# Replacements in an antibody Fv against a helix-turn-helix protein

The target is a predicted DNA-binding transcriptional regulator, a helix-turn-helix domain protein from Gammaproteobacteria.

Target sequence: MNTIGKKIREIRKQRGLTQEQLAAACCLLGFDLSRSTLAKVESQNRQVTDYEIRYFAQALKVSEGDFFINSEQK

Starting Fv, numbered sequentially along each chain: VH: QVQLVQSGAEVKKPGSSVKVSCKASGGTNRGYEINWVRQAPGQGLEWMGGILPRYDYENYAQKFQGRVTITADKSTSTAYMELSSLRSEDTAVYYCARSSRFPGSSNLVIDVWGQGTTVTVSS VL: QSVLTQPPSASGTPGQRVTISCSGSSSNIDSSGLNWYQQLPGTAPKLLIYDNNKRPSGVPDRFSGSKSGTSASLAISGLQSEDEADYYCAAFDFSFLENVFGGGIKLTVL

Co-folded model of the target and the binder:
Amino acid sequence: MNTIGKKIREIRKQRGLTQEQLAAACCLLGFDLSRSTLAKVESQNRQVTDYEIRYFAQALKVSEGDFFINSEQK
Amino acid sequence: QVQLVQSGAEVKKPGSSVKVSCKASGGTNRGYEINWVRQAPGQGLEWMGGILPRYDYENYAQKFQGRVTITADKSTSTAYMELSSLRSEDTAVYYCARSSRFPGSSNLVIDVWGQGTTVTVSS
Amino acid sequence: QSVLTQPPSASGTPGQRVTISCSGSSSNIDSSGLNWYQQLPGTAPKLLIYDNNKRPSGVPDRFSGSKSGTSASLAISGLQSEDEADYYCAAFDFSFLENVFGGGIKLTVL
């Protein structure tokens, strides 16, 4: 039930950001992330560490807990 | 060792635009942030904006949003800052400055500064 | 209107220890490494301290930095006449994804 990559994509799209823009925001925060690596994170083809979750939360202006909200069961 | 070399001083009329260049000598701006910081006579440092050329991603200070455009040409290792609708209060020294990752720092650190470009806005 | 707040001036006599302050918020100083810049008259700023308390190569150890919460300090021990300069704190603000500077403080050596 880990959908963190999908939740990252969902929130990124809600913020109107491209993958390139989110990767750039992460870089400014000190997390060196390429657009292609972000694509793998969003497609769940790369694991996300706990410290990386913090960077994504800061870049997307949400709490870390927002990535784990179980809002859909269908 | 990287040096940032800026274009020469300019005298401009109110209402015009100025475009200042910043070329990396002995290196490249790829993989770094290039910042633009200005300083009016007798005043403090004022961050205007920056660019991450790797991502073609620009950030602008709210004060300058809509008047400033920052670009980069990766092939020539040159960044540009263009300020439009010039006013007399835009008279200042304009610096470019490079941010890079330092050991143990969680963010990029501005460490290399250009020599500055004096822009004078008068009629 | 500086995001980071510094007093406008400070002074000291040669040999004295002086402390220069900088105040910010949870979105900048508390979350970012805090940097200090020295600007001698007529010159570009120079990195003096990075990541709160680290000195780049070539900066004397009489310059030291510290940070606590949303406040930071630069200490200069053994003050010398050539330390007369403007000093700026700087940080990254995570709410705006921007670099921010303090208003600067003019240090006079009497």

Every structure and outcome here reflects a computed view of the interface, not a laboratory measurement.

## Round 1: VH S106N and VL F92L

Q: The starting design has no reliable pose, so the contacts of VH Ser106 (CDR-H3) and VL Phe92 (CDR-L3) are unknown. Do S106N and F92L confer improved recognition of the target?

A: Yes, predicted recognition improves, and both enter the parent sequence. VL Leu92 rests against target Leu29, while VH Asn106 grazes target Leu29, Gly30, Arg54 and Tyr55. The paired leucines may supply a hydrophobic foothold, though neither replacement can be credited alone.

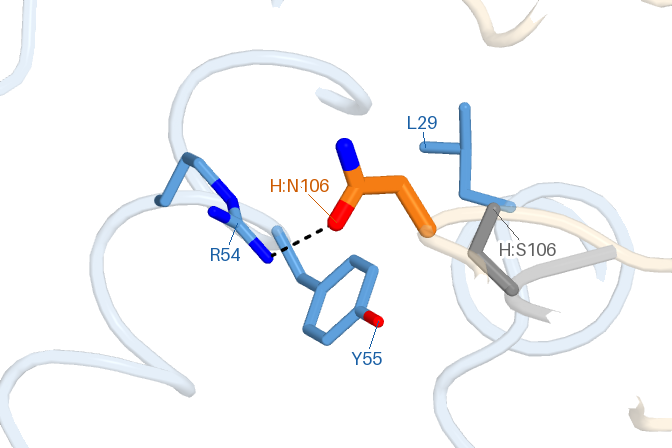
VH S106N, with the old side chain gray, the new one orange, and target Leu29, Arg54 and Tyr55 blue. Each close-up shows one of several predicted models, with close polar atoms joined by dashes; the description keeps to bonds found in a majority of the models.

## Round 2: VH R30K and Y57I

Q: VH Arg30 (CDR-H1) makes no consistent contact, while VH Tyr57 (CDR-H2) lies against target Ala24. Is this binder improved by R30K and Y57I?

A: It appears not; predicted binding worsens and the pose becomes uncertain. Isoleucine may cover the target helix less well than a broad ring, but the two effects cannot be separated.

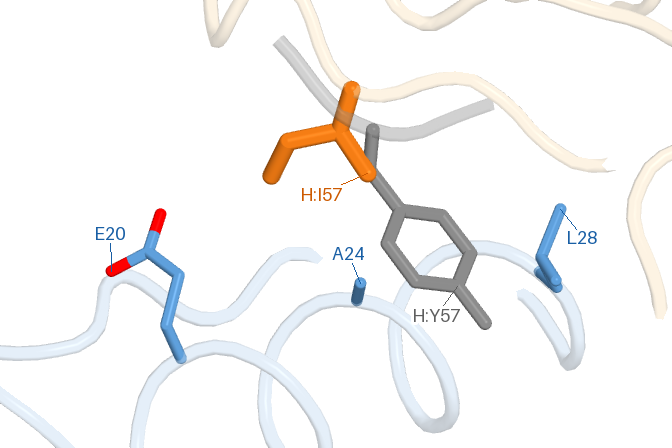
VH Y57I overlaid on the parent's pose, with target Glu20, Ala24 and Leu28.

## Round 3: VH L108T

Q: VH Leu108 (CDR-H3) brushes target Cys27, Leu28 and Gly30. Does L108T disrupt the binder's association with the target?

A: Yes, modelled association is disrupted, leaving no dependable pose. Shorter and more polar, threonine probably suits this nonpolar patch less well.

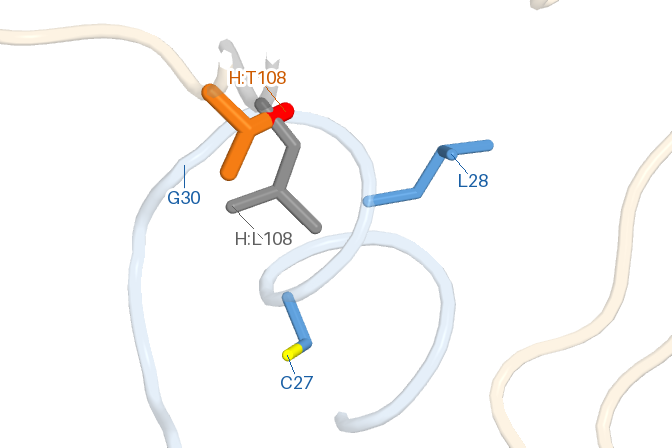
VH L108T with target Cys27, Leu28 and Gly30.

## Round 4: VH L52W

Q: VH Leu52 (CDR-H2) nestles against Ala24, Cys27 and Leu28 on a target helix. Does L52W confer improved recognition?

A: No, predicted recognition worsens greatly, and the Fv cannot be placed reliably. Tryptophan is hydrophobic too, but likely too bulky here.

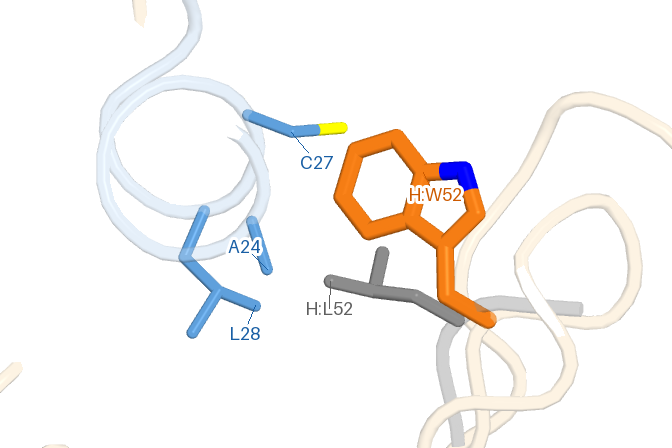
VH L52W overlaid on the parent's pose, with target Ala24, Cys27 and Leu28.

## Round 5: VL S95D

Q: VL Ser95 (CDR-L3) only just reaches target Lys61. Is this binder improved by S95D?

A: It appears so; predicted binding improves, and S95D joins the parent sequence. VL Asp95 forms a backbone hydrogen bond to target Lys61. Its negative charge may also suit the lysine, although no salt bridge appears.

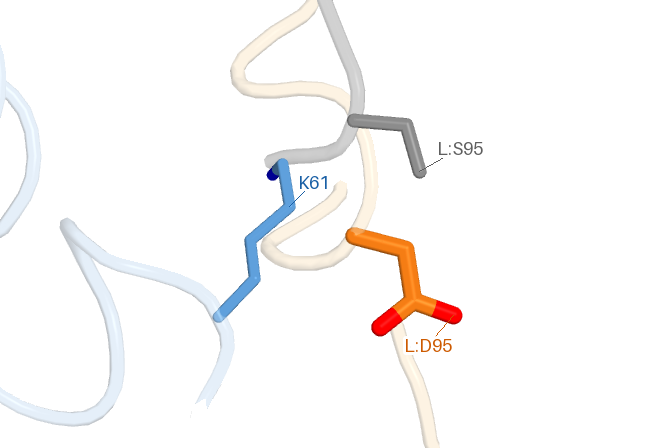
VL S95D with target Lys61.

## Round 6: VH R54L and Y55R

Q: In CDR-H2, VH Arg54 forms a salt bridge with target Asp32. VH Tyr55 covers target Ala23, Ala24 and Cys27 and hydrogen-bonds to the backbone of target Leu33. Do R54L and Y55R disrupt association?

A: Yes, predicted association is severely disrupted, and no clear pose emerges. Leucine cannot form the salt bridge, and arginine is probably a poor substitute for the ring; either loss could be responsible.

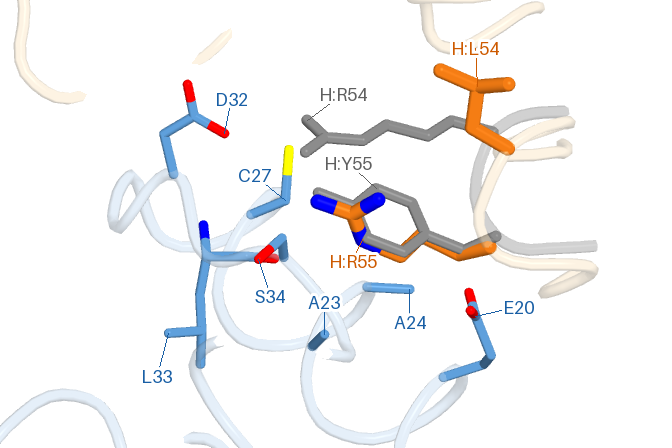
VH R54L and Y55R overlaid on the parent's pose, with target residues including Ala23, Ala24, Cys27, Asp32 and Leu33.

## Round 7: VH L52F and R54W

Q: VH Leu52 sits against target Ala24 and Leu28, and VH Arg54 pairs with target Asp32. Do L52F and R54W confer improved recognition?

A: No, computed recognition is far worse, with no trustworthy pose. Added aromatic bulk, the missing positive charge, or both could explain this.

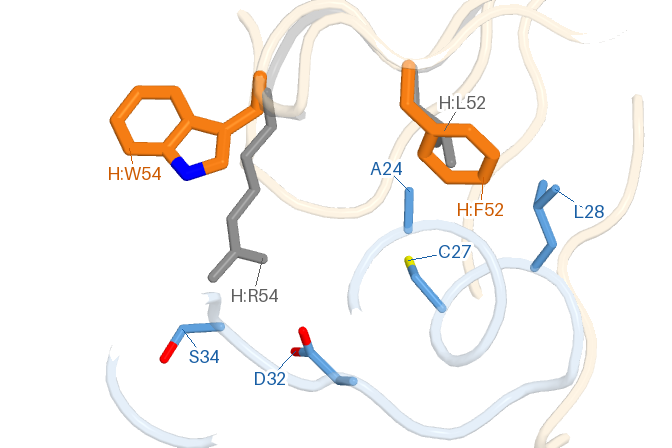
VH L52F and R54W overlaid on the parent's pose, with target Ala24, Cys27, Leu28, Asp32 and Ser34.

## Round 8: VH L52K

Q: VH Leu52 contacts target Ala24 and Leu28. Is this binder improved by L52K?

A: It appears not; predicted binding worsens sharply and the pose is unresolved. Lysine would presumably bury a charge against nonpolar side chains that cannot compensate for it.

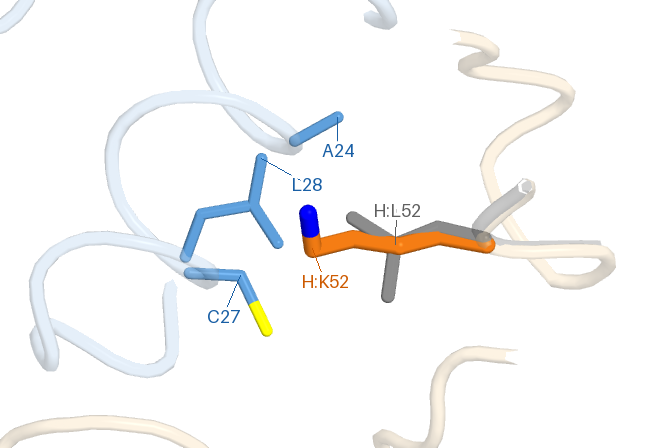
VH L52K overlaid on the parent's pose, with target Ala24, Cys27 and Leu28.

## Round 9: VH L108Y

Q: VH Leu108 lightly touches target Cys27 and Leu28. Does L108Y disrupt association?

A: Yes, modelled association weakens, although VH Tyr108 packs against target Leu28. VH Arg101 takes over the salt bridge to target Asp32 from VH Arg54, VH Asn106 settles on target Gly30, and VL Ser31 hydrogen-bonds to target Arg54. Meanwhile, VH Tyr55 loses its packing with target Ala23 and its hydrogen bond to target Leu33. The larger ring seems to rearrange the interface at the expense of CDR-H2.

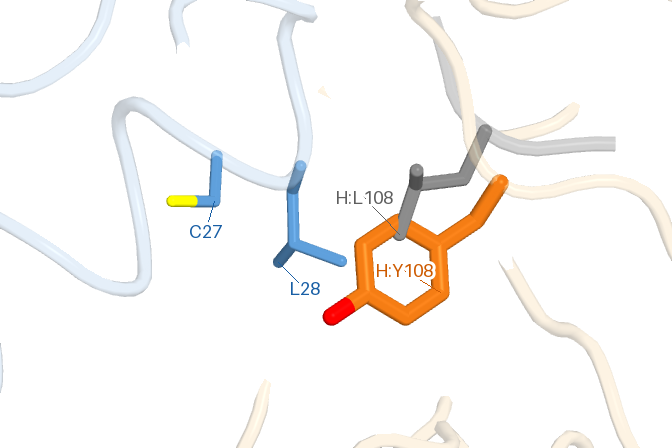
VH L108Y with target Cys27 and Leu28.

## Round 10: VH N106R

Q: VH Asn106 shares a backbone-to-backbone hydrogen bond with target Gly30. Does N106R confer improved recognition?

A: No; predicted recognition is essentially unaffected, and the parent sequence keeps asparagine. Arginine merely skims target Leu29, Gly30 and Tyr55, suggesting that the hydrogen bond is dispensable.

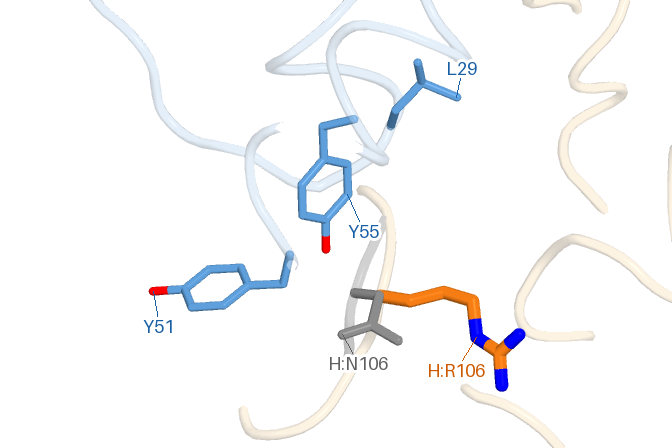
VH N106R with target Leu29, Tyr51 and Tyr55.

## Round 11: VH L108N

Q: VH Leu108 lies at the edge of target Cys27 and Leu28. Is this binder improved by L108N?

A: It appears not; predicted binding is much worse, without a reliable pose. Asparagine is close to leucine in size, so its polarity is the likelier problem.

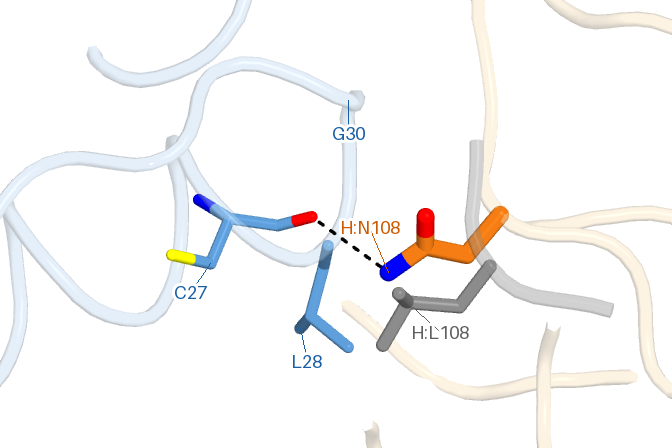
VH L108N with target Cys27, Leu28 and Gly30.

## Round 12: VH Y57R

Q: VH Tyr57 stretches across target Gln21, Ala24 and Leu28. Does Y57R disrupt association?

A: Yes, computed association is badly disrupted, and the placement becomes uncertain. A flexible, charged arginine probably cannot reproduce the ring's packing along successive helical turns.

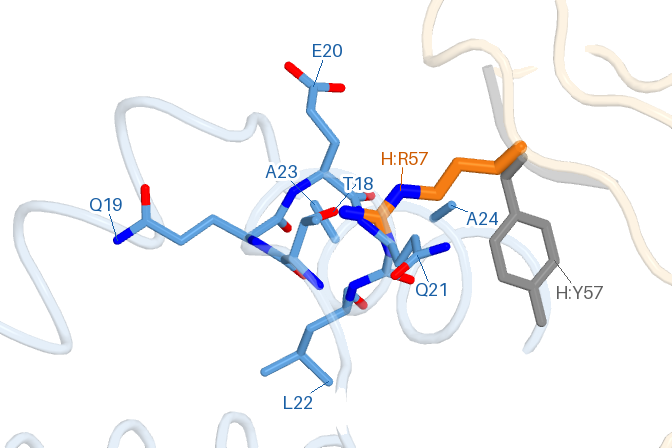
VH Y57R overlaid on the parent's pose, with target Thr18 through Ala24.

## Round 13: VH E33V

Q: VH Glu33 (CDR-H1) makes glancing contact with target Leu28. Does E33V confer improved recognition?

A: No, predicted recognition worsens. Valine packs against target Leu28, but the pose shifts. Target Asp32 exchanges its salt bridge with VH Arg54 for one with VH Arg101 and gains a backbone hydrogen bond with VH Asn106. VH Leu108 settles on target Cys27, while VH Tyr55 loses its packing with target Ala23 and Cys27. As with L108Y, local gains apparently fail to offset a disturbed CDR-H2.

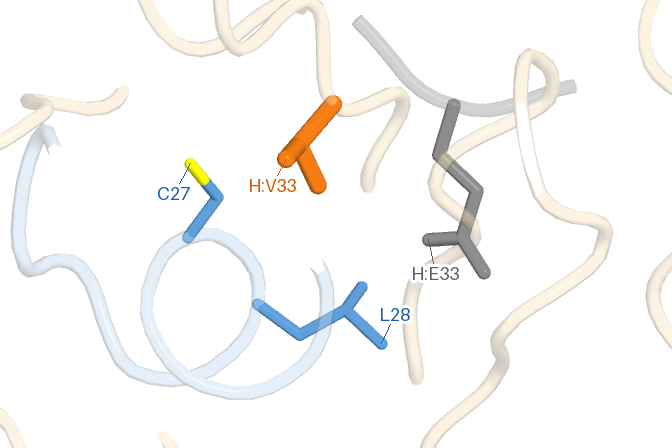
VH E33V with target Cys27 and Leu28.

## Round 14: VL L97I

Q: VL Leu97 (CDR-L3) rests on target Ala25 and Leu29. Is this binder improved by L97I?

A: It appears so; predicted binding improves, and L97I is carried forward. VL Ile97 meets target Leu28 and Leu29. VH Leu52 gains packing with target Cys27, and VH Leu108 with target Cys27 and Leu28. Moving the side chain's branch point may let both chains fit the helix more snugly.

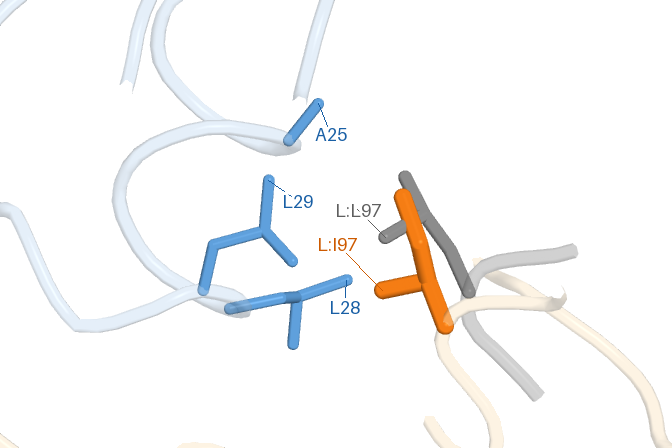
VL L97I with target Ala25, Leu28 and Leu29.

## Round 15: VL F94T

Q: VL Phe94 (CDR-L3) leans on target Leu29 and Gln58. Does F94T disrupt association?

A: No, modelled association is promoted, and F94T enters the parent sequence. VL Thr94 still packs against target Leu29, but no longer against target Gln58. The contacts alone do not explain the gain.

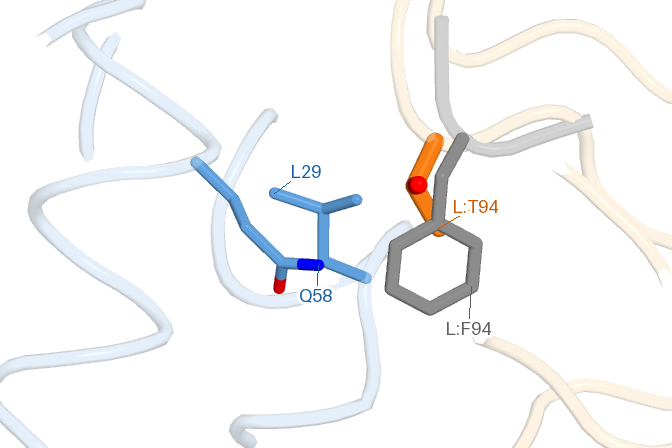
VL F94T with target Leu29 and Gln58.

## Round 16: VH L52Y and L108W

Q: VH Leu52 meets target Ala24 and Leu28, while VH Leu108 meets target Cys27 and Leu28. Do L52Y and L108W confer improved recognition?

A: No, predicted recognition deteriorates greatly, leaving no credible pose. Crowding around target Leu28 is plausible, since a large aromatic at either position alone also fares poorly.

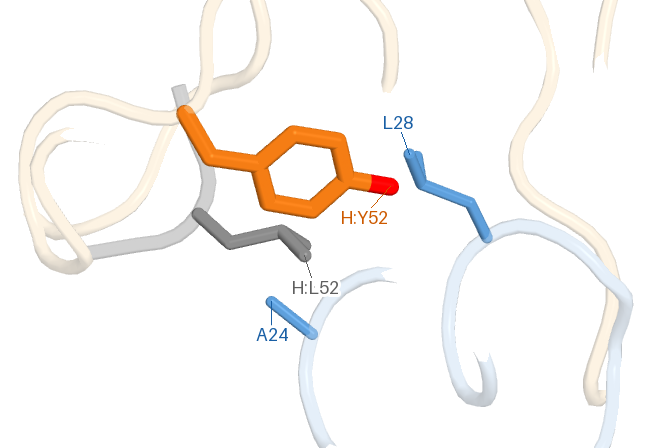
VH L52Y with target Ala24 and Leu28.

## The resulting design

The best design is that of round 15, carrying VH S106N and VL F92L, F94T, S95D and L97I. Its predicted binding is far better than the starting design's, although confidence in the modelled interface is only moderate.

Final sequence: VH: QVQLVQSGAEVKKPGSSVKVSCKASGGTNRGYEINWVRQAPGQGLEWMGGILPRYDYENYAQKFQGRVTITADKSTSTAYMELSSLRSEDTAVYYCARSSRFPGSNNLVIDVWGQGTTVTVSS VL: QSVLTQPPSASGTPGQRVTISCSGSSSNIDSSGLNWYQQLPGTAPKLLIYDNNKRPSGVPDRFSGSKSGTSASLAISGLQSEDEADYYCAALDTDFIENVFGGGIKLTVL

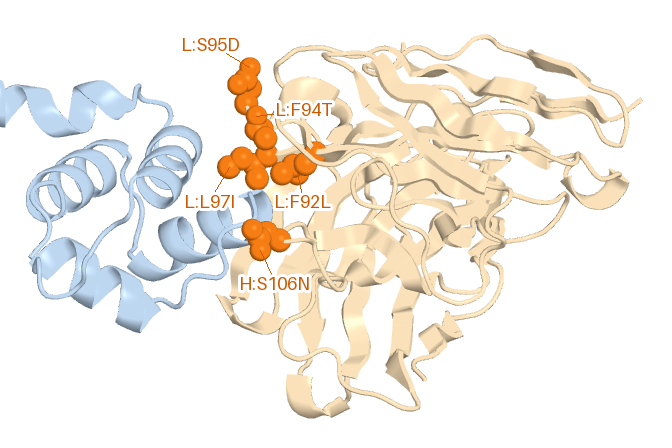
The final complex, with the target pale blue, the binder pale orange, and side chains that differ from the start as orange spheres.

## What this target wants from a binder

The predictions favor medium-sized aliphatic side chains around target Ala24, Cys27, Leu28 and Leu29, supplied by VH Leu52, VH Leu108, VL Leu92 and VL Ile97. The rings of VH Tyr55 and Tyr57 extend this cover along the helix.

Polar contacts border the patch: VH Arg54 pairs with target Asp32, VH Tyr55 and Arg101 hydrogen-bond to the target backbone at Leu33 and Cys27 respectively, and VL Asp95 makes a backbone hydrogen bond to target Lys61. Threonine is favored over phenylalanine at VL 94, and glutamate over valine at VH 33, while VH 106 accepts asparagine or arginine.

The predictions disfavor large aromatic or polar side chains at VH 52 and 108, positive charge at VH 52 or 57, and replacements that cost VH Arg54 and Tyr55 their contacts, even when new ones form elsewhere.